The starting design is a 117-residue nanobody with no settled position on its target, an EfeO-type cupredoxin-like domain-containing protein from Geodermatophilaceae. All complexes here are modeled, and all binding outcomes are predicted from them rather than measured.

Target sequence: MGTVTTAEDGVQEVTIQTPDDYVFVPDTFTVAPGRVRLTVQSTAAQATHNFRFTPGAGVEEIPEEIPLLAAGDTETIEFEVTAPGDHPFECSFHVQLGQIGVMTVRG

Starting nanobody: QLQLVESGGGLVQAGGSMRLSCAASGSTGVELSGWHRQAPGKQRELVAAILGGRIYYDDSVKGRFTISRDNTKNTVYLQMNSLKVEDTAVYYCAREVPIGQLAVNYWGQGTQVTVSS

A model of the two together, with the target as the first chain:
């Protein structure tokens, strides 16, 4: 998980996981400028998660989010990034427990 | 050990309101509080959740239900307005608590909400 591949339609695809411990696996990955299809897969039996890019923290705003990721669920968002730089992300329920990460857009 | 006591369910006409309460004995400090419901023949679903200032609502209840927490009473509420027959279900409160690095859920026994047309 966390390997970025480019689909035939040119969209960069990546999958990350959230288990019962309050982390993303992996908590970092790198994409090129362009379209991204991000899948977040819960491997949790108990924990409730979500996913968002931390508001105001990235080099550009990415408003697409997963407002709820129930234990065992999988959800996908698509977005476009144009500028190189970092995009911190979080589970907004569990940011105080350290459930954070960074997507980097390479130059 | 976290013990949860639910109250406030019952029978209500469509368009009416009801408030559910979930009091907890004990607290671990960092816990995601939630209300789930299970309608006949359906899977249990998360309706609303709160941790600190962060709140989630299922789309089917957004704008009609409000979750809130009173930390001094260790109680979580679900205010349900503009009730519909489709809201009929057993409502369960839950607290998701980190034990070590793993989530553990504690559940109430459930309270029936019946919305009549």
């Amino acid at each position: 998980m966390g390997t970025v591949t480019t689909a035939e339609d040119g969209v960069q695809e990546v999958t990350i996981q959230t288990p019962d411990d309050y982390v993303f696996v992996p908590d970092t990955f790198t994409v090129a400028p362009g379209r991204v299809r991000l899948t977040v897969q819960s491997t949790a039996a108990q924990a409730t998660h979500n996913f968002r890019f931390t508001p105001g923290a990235g080099v550009e705003e990415i408003p697409e989010e997963i407002p709820l990721l129930a234990a065992g669920d999988t959800e996908t968002i698509e977005f476009e990034v144009t500028a190189p730089g970092d995009h911190p992300f979080e589970c907004s329920f569990h940011v105080q427990l350290g459930q954070i990460g960074v997507m980097t857009v390479r130059g | 050990q976290l013990q949860l006591v639910e109250s406030g369910g019952g029978l209500v006409q469509a368009g009416g309101s009801m408030r559910l309460s979930c009091a907890a004995s004990g607290s671990t400090g960092v816990e995601l509080s939630g209300w789930h419901r299970q309608a006949p023949g359906k899977q249990r679903e998360l309706v609303a959740a709160i941790l600190g200032g962060r709140i989630y609502y299922d789309d089917s209840v957004k704008g009609r239900f409000t979750i809130s927490r009173d930390n001094t009473k260790n109680t979580v509420y679900l205010q349900m307005n503009s009730l519909k027959v489709e809201d009929t279900a057993v409502y369960y409160c839950a607290r998701e608590v980190p034990i070590g690095q793993l989530a553990v859920n504690y559940w109430g026994q459930g309270t029936q909400v019946t919305v009549s047309s």

Residues are numbered sequentially along each chain, not by an antibody scheme. Each step is compared with the reference, the best design so far. CDR1, CDR2 and CDR3 are the nanobody's binding loops.

## Step 1: Two acids

Q: What happens when CDR3 takes glutamine 101 to aspartate and alanine 103 to glutamate?

A: Predicted affinity decreases. The pair adds two negative charges, but neither design has a dependable pose to explain the loss.

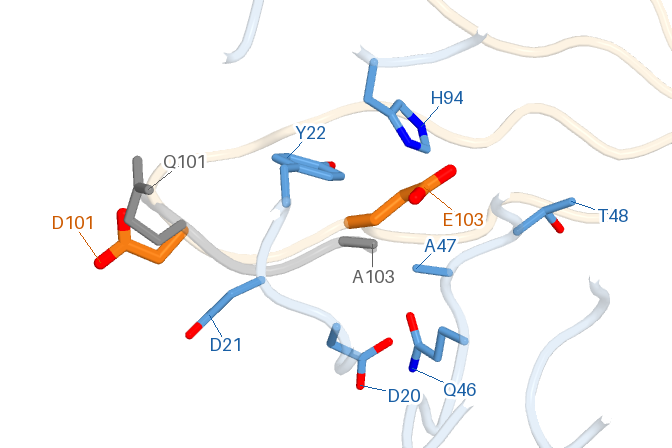
Glutamine 101 to aspartate and alanine 103 to glutamate (old side chains gray, new orange), with target residues including Asp20, Asp21 and Tyr22 in blue. Each close-up shows one of several predicted models, with close polar atoms joined by dashes; the description keeps to bonds found in a majority of the models.

## Step 2: A ring at 96

Q: How does glutamate 96 to phenylalanine fare in CDR3?

A: It ranks lower. A charged hydrogen-bond acceptor gives way to a nonpolar ring, and the nanobody's placement stays uncertain.

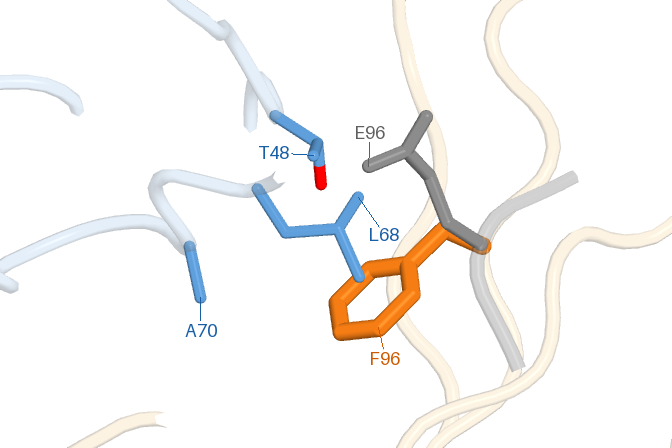
Glutamate 96 to phenylalanine, the old binder overlaid on the new pose, with target Thr48, Leu68 and Ala70.

## Step 3: Isoleucine at 30

Q: What does valine 30 to isoleucine do in CDR1?

A: Predicted binding is essentially unchanged. The model now settles, with the larger side chain against target Leu97, but the starting design remains the reference.

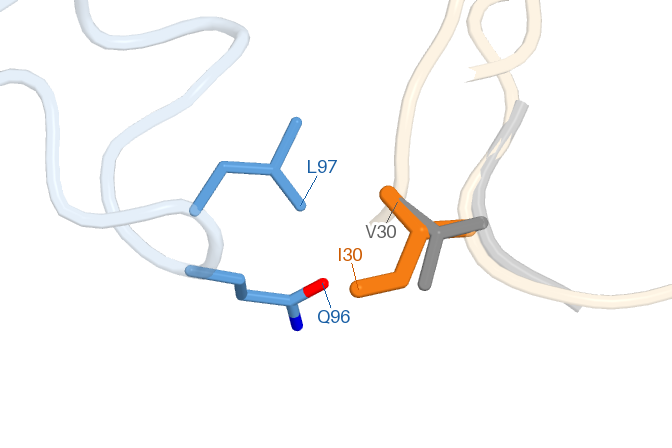
Valine 30 to isoleucine, with target Gln96 and Leu97.

## Step 4: Tryptophan at 32

Q: What about leucine 32 to tryptophan, also in CDR1?

A: This is a poorer predicted binder. Tryptophan may be too bulky, though no reliable pose confirms it.

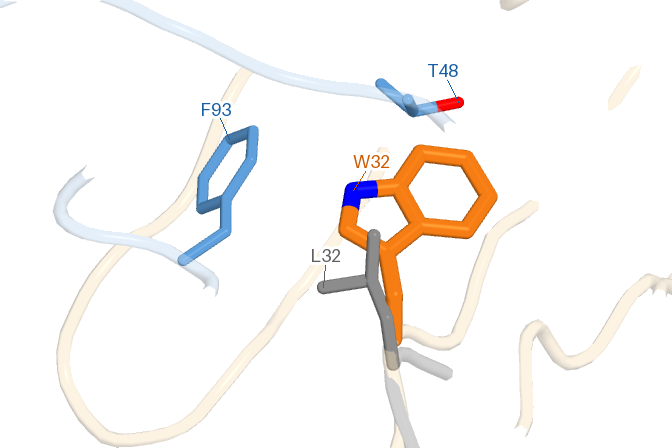
Leucine 32 to tryptophan, with target Thr48 and Phe93.

## Step 5: Leucine at 96

Q: How does CDR3 respond to glutamate 96 to leucine?

A: Predicted binding is reduced, and the pose remains unresolved. Both nonpolar replacements lose, suggesting that glutamate's polar tip matters.

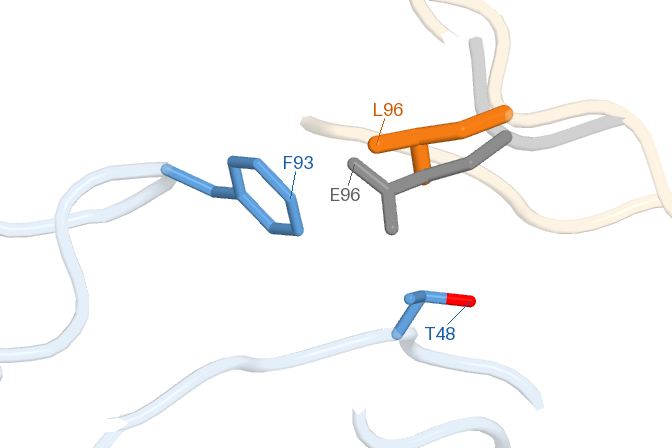
Glutamate 96 to leucine, the old binder overlaid on the new pose, with target Thr48 and Phe93.

## Step 6: Phenylalanine at 32

Q: Does leucine 32 to phenylalanine suit CDR1?

A: Predicted affinity decreases. There are no trustworthy contacts to compare, but staying hydrophobic seems insufficient.

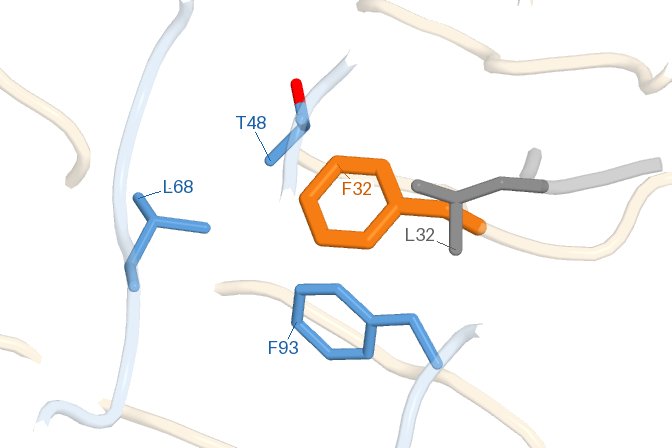
Leucine 32 to phenylalanine, with target Thr48, Leu68 and Phe93.

## Step 7: Leucine at 98

Q: What follows from proline 98 to leucine in CDR3?

A: The variant ranks lower. Proline restricts the backbone and may shape this loop, although neither design docks convincingly.

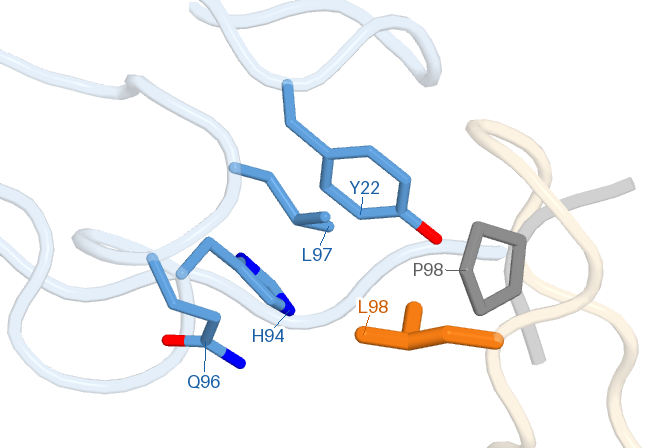
Proline 98 to leucine, with target Tyr22, His94, Gln96 and Leu97.

## Step 8: Asparagine at 30

Q: What if CDR1 takes valine 30 to asparagine?

A: It ranks about the same and is not kept. Asn30 finds no consistent partner on the target, and the position appears tolerant of both polar and nonpolar residues.

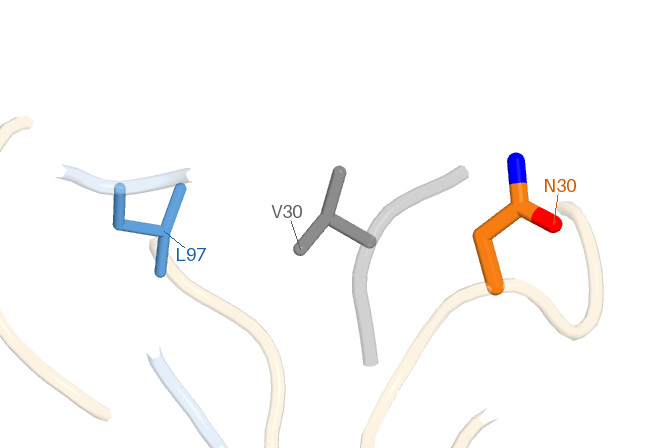
Valine 30 to asparagine, with target Leu97.

## Step 9: Tyrosine at 32

Q: And leucine 32 to tyrosine, in the same loop?

A: Predicted binding is reduced, again without a clear pose. All three aromatics trail leucine, hinting at a constraint on size or shape.

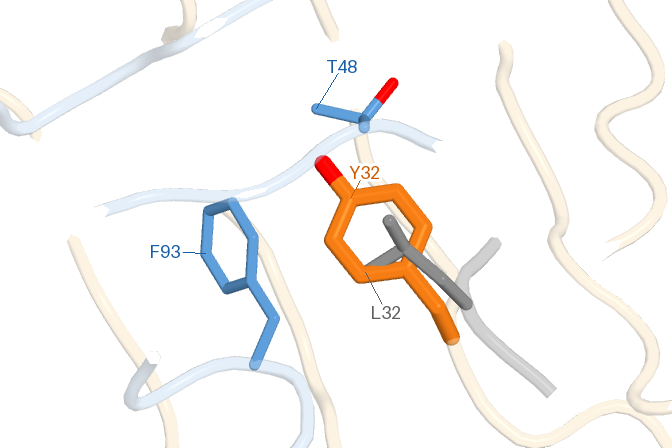
Leucine 32 to tyrosine, with target Thr48 and Phe93.

## Step 10: Alanine at 51

Q: How does leucine 51 to alanine fare in CDR2?

A: Predicted affinity increases, making this the new reference. The nanobody takes a definite position, with Ala51 against target Phe93. A methyl group plausibly fits beside that ring where leucine would crowd it.

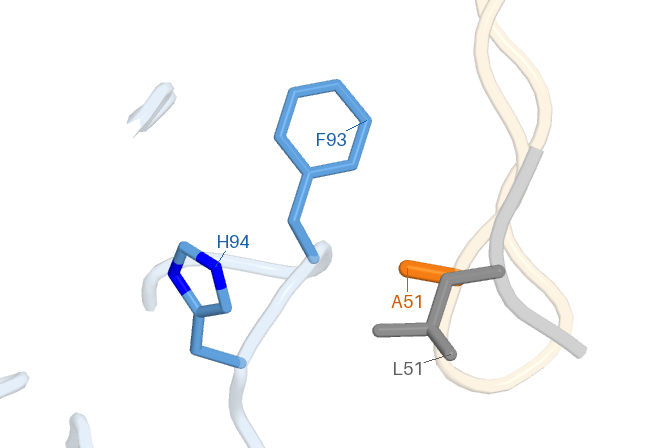
Leucine 51 to alanine, with target Phe93 and His94.

## Step 11: A CDR2 pair

Q: What do alanine 51 to proline and tyrosine 56 to phenylalanine do together?

A: Predicted affinity decreases sharply. In the reference, both residues touch target Phe93, and Tyr56 also meets target Leu68. The variant has no reliable pose. Proline may distort the loop, or the lost hydroxyl may matter, but the effects cannot be separated.

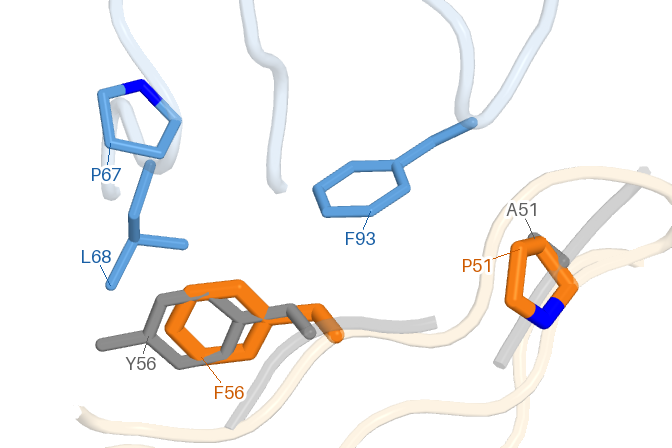
Alanine 51 to proline and tyrosine 56 to phenylalanine, with target Pro67, Leu68 and Phe93.

## Step 12: Glycine at 101

Q: What comes of glutamine 101 to glycine in CDR3?

A: Predicted binding is improved, and glycine is kept. Both residues only graze target Asp20, Asp21 and Tyr22. Elsewhere, binder Arg54 loses a salt bridge to target Glu65, a hydrogen bond to Ser92 and packing against Phe93. These contacts do not explain the gain, though glycine's flexibility might ease the loop's turn.

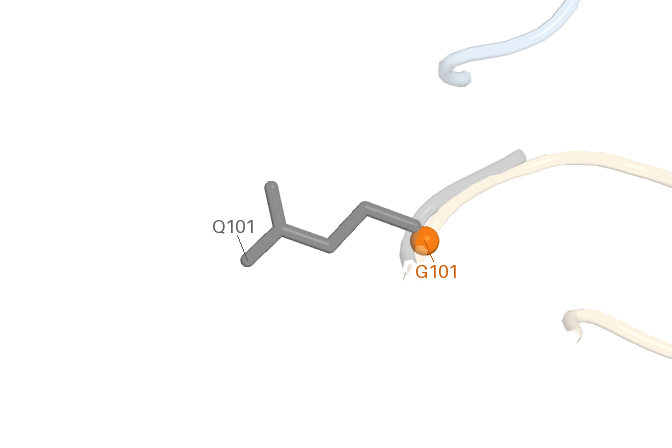
Glutamine 101 to glycine, with no target residue near enough to draw.

## Step 13: Positions 32 and 104

Q: What about leucine 32 to glycine in CDR1, with valine 104 to leucine in CDR3?

A: The variant ranks far lower, and its placement becomes uncertain. In the reference, Leu32 rests on target Thr48 and Phe93, while Val104 only brushes Gln46. Losing Leu32's packing is a plausible cause, but neither mutation is tested alone.

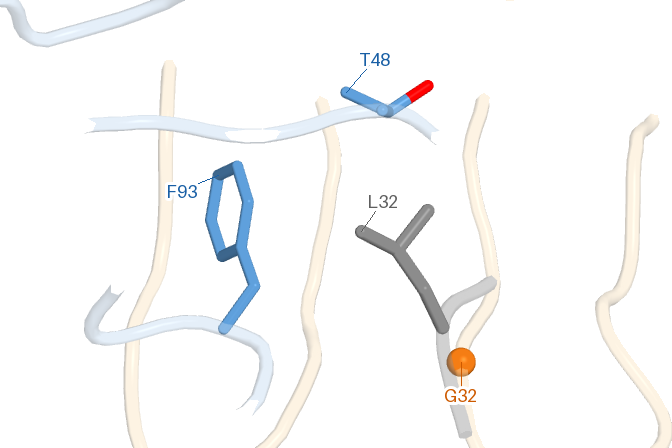
Leucine 32 to glycine, the variant overlaid on the earlier pose, with target Thr48 and Phe93.

## Step 14: Positions 54 and 102

Q: How do arginine 54 to isoleucine in CDR2 and leucine 102 to lysine in CDR3 fare?

A: The pair gives a better predicted binder and becomes the reference. Arg54 hydrogen-bonds to the backbone of target Ser92 but sits near another positive charge, target Arg52. Ile54 avoids that likely repulsion and lies against Ser92 and Phe93. Meanwhile, nonpolar Leu102 touches target Asp20 and Asp21, whereas Lys102 forms a salt bridge with Asp21. Either mutation, or both, could supply the gain.

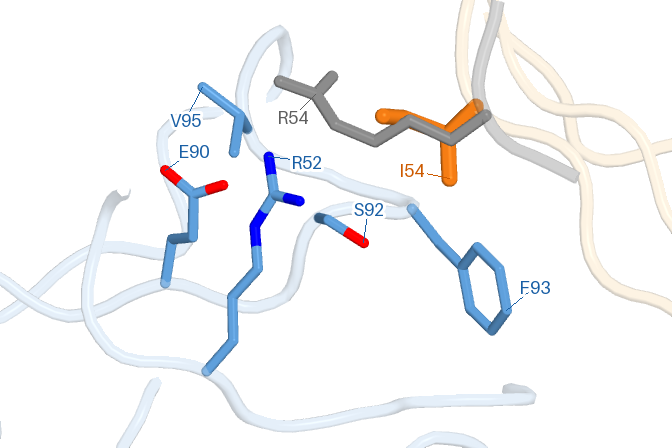
Arginine 54 to isoleucine, with target residues including Arg52, Ser92 and Phe93.

## Step 15: Methionine at 102

Q: What does lysine 102 to methionine do in CDR3?

A: Predicted binding is about unchanged, so lysine stays. Methionine gives up the salt bridge but lies against both target Asp20 and Asp21. The charge seems dispensable, which points indirectly to Ile54 for the previous gain.

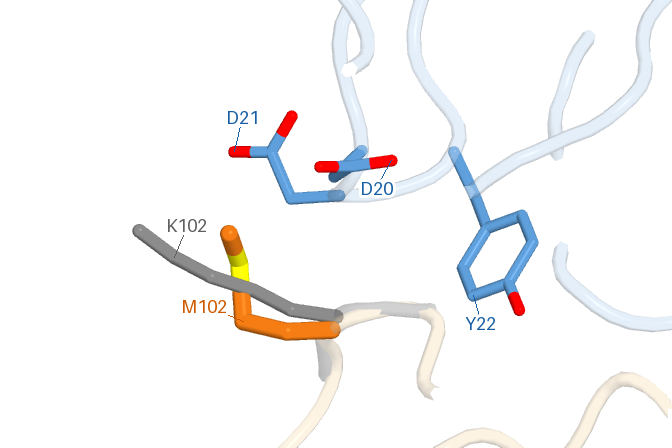
Lysine 102 to methionine, with target Asp20, Asp21 and Tyr22.

## Step 16: Phenylalanine at 98

Q: Does proline 98 to phenylalanine suit CDR3?

A: Predicted binding is greatly reduced. Phe98 keeps proline's contact with target Tyr22 and adds Asp21. Binder Glu31 also reaches Tyr22, while Lys102 loses its packing against Asp21. The contacts hardly explain so large a drop, but proline's backbone restraint might.

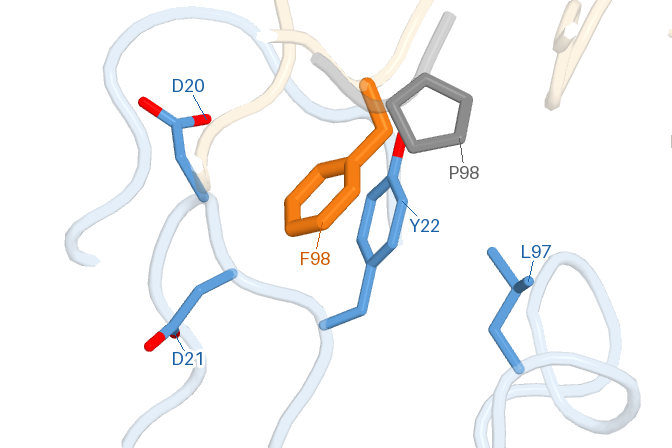
Proline 98 to phenylalanine, with target Asp20, Asp21, Tyr22 and Leu97.

## Step 17: Positions 96 and 103

Q: What if CDR3 takes glutamate 96 to threonine and alanine 103 to leucine?

A: This is a much poorer predicted binder, with no settled pose. In the reference, Glu96 hydrogen-bonds to target Tyr22, His94 and the Thr48 backbone, while Ala103 nestles against Tyr22, Gln46 and Ala47. Threonine may be too short for those bonds, leucine too large for that space, or both.

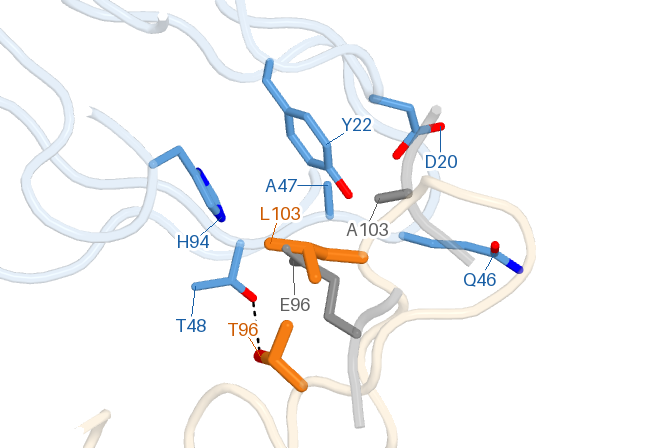
Glutamate 96 to threonine and alanine 103 to leucine, with target residues including Tyr22, Gln46, Thr48 and His94.

## Step 18: Positions 98 and 103

Q: How does CDR3 respond to proline 98 to phenylalanine plus alanine 103 to glutamate?

A: Predicted affinity decreases steeply. Both original residues touch target Tyr22, and the variant cannot be placed reliably. Glutamate could be repelled by target Asp20, but Phe98 already causes a large loss alone, so glutamate's share is unknown.

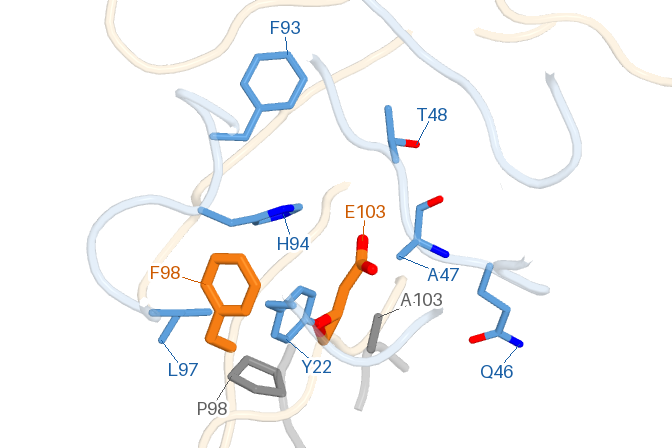
Proline 98 to phenylalanine and alanine 103 to glutamate, with target residues including Tyr22, Gln46 and Ala47.

## What this target wants

The best design comes from step 14 and ranks far higher than the start, with a confidently modeled interface. It carries leucine 51 to alanine, arginine 54 to isoleucine, glutamine 101 to glycine and leucine 102 to lysine.

Final nanobody: QLQLVESGGGLVQAGGSMRLSCAASGSTGVELSGWHRQAPGKQRELVAAIAGGIIYYDDSVKGRFTISRDNTKNTVYLQMNSLKVEDTAVYYCAREVPIGGKAVNYWGQGTQVTVSS

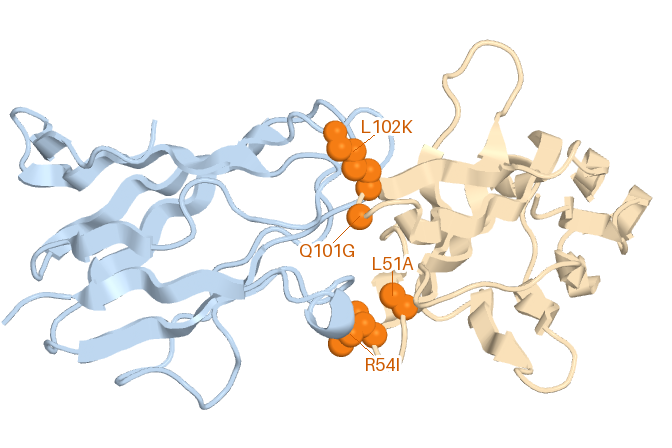
The whole final complex, target pale blue and binder pale orange, with side chains that differ from the start as orange spheres.

The predictions favor a binder that covers two patches of target loops. Around target Phe93, they favor nonpolar packing from binder Leu32, a small Ala51, Ile54 and Tyr56. Tyr56 extends to target Pro67 and Leu68, and the binder's framework Leu46 also meets Leu68.

Around target Tyr22, they favor a CDR3 with Glu96 for hydrogen bonding, a rigid Pro98, a flexible Gly101 and probably a small residue at 103, where alanine's backbone bonds to that of target Asp20. Binder Asn105 adds hydrogen bonds to target Gln46. Positions 30 and 102 are more forgiving.

The predictions argue against aromatics at 32, leucine at 51, nonpolar residues at 96 and bulky replacements for Pro98. Less certainly, because the evidence comes from paired mutations, they disfavor glycine at 32, a positive charge at 54 beside target Arg52, and larger or acidic side chains at 103.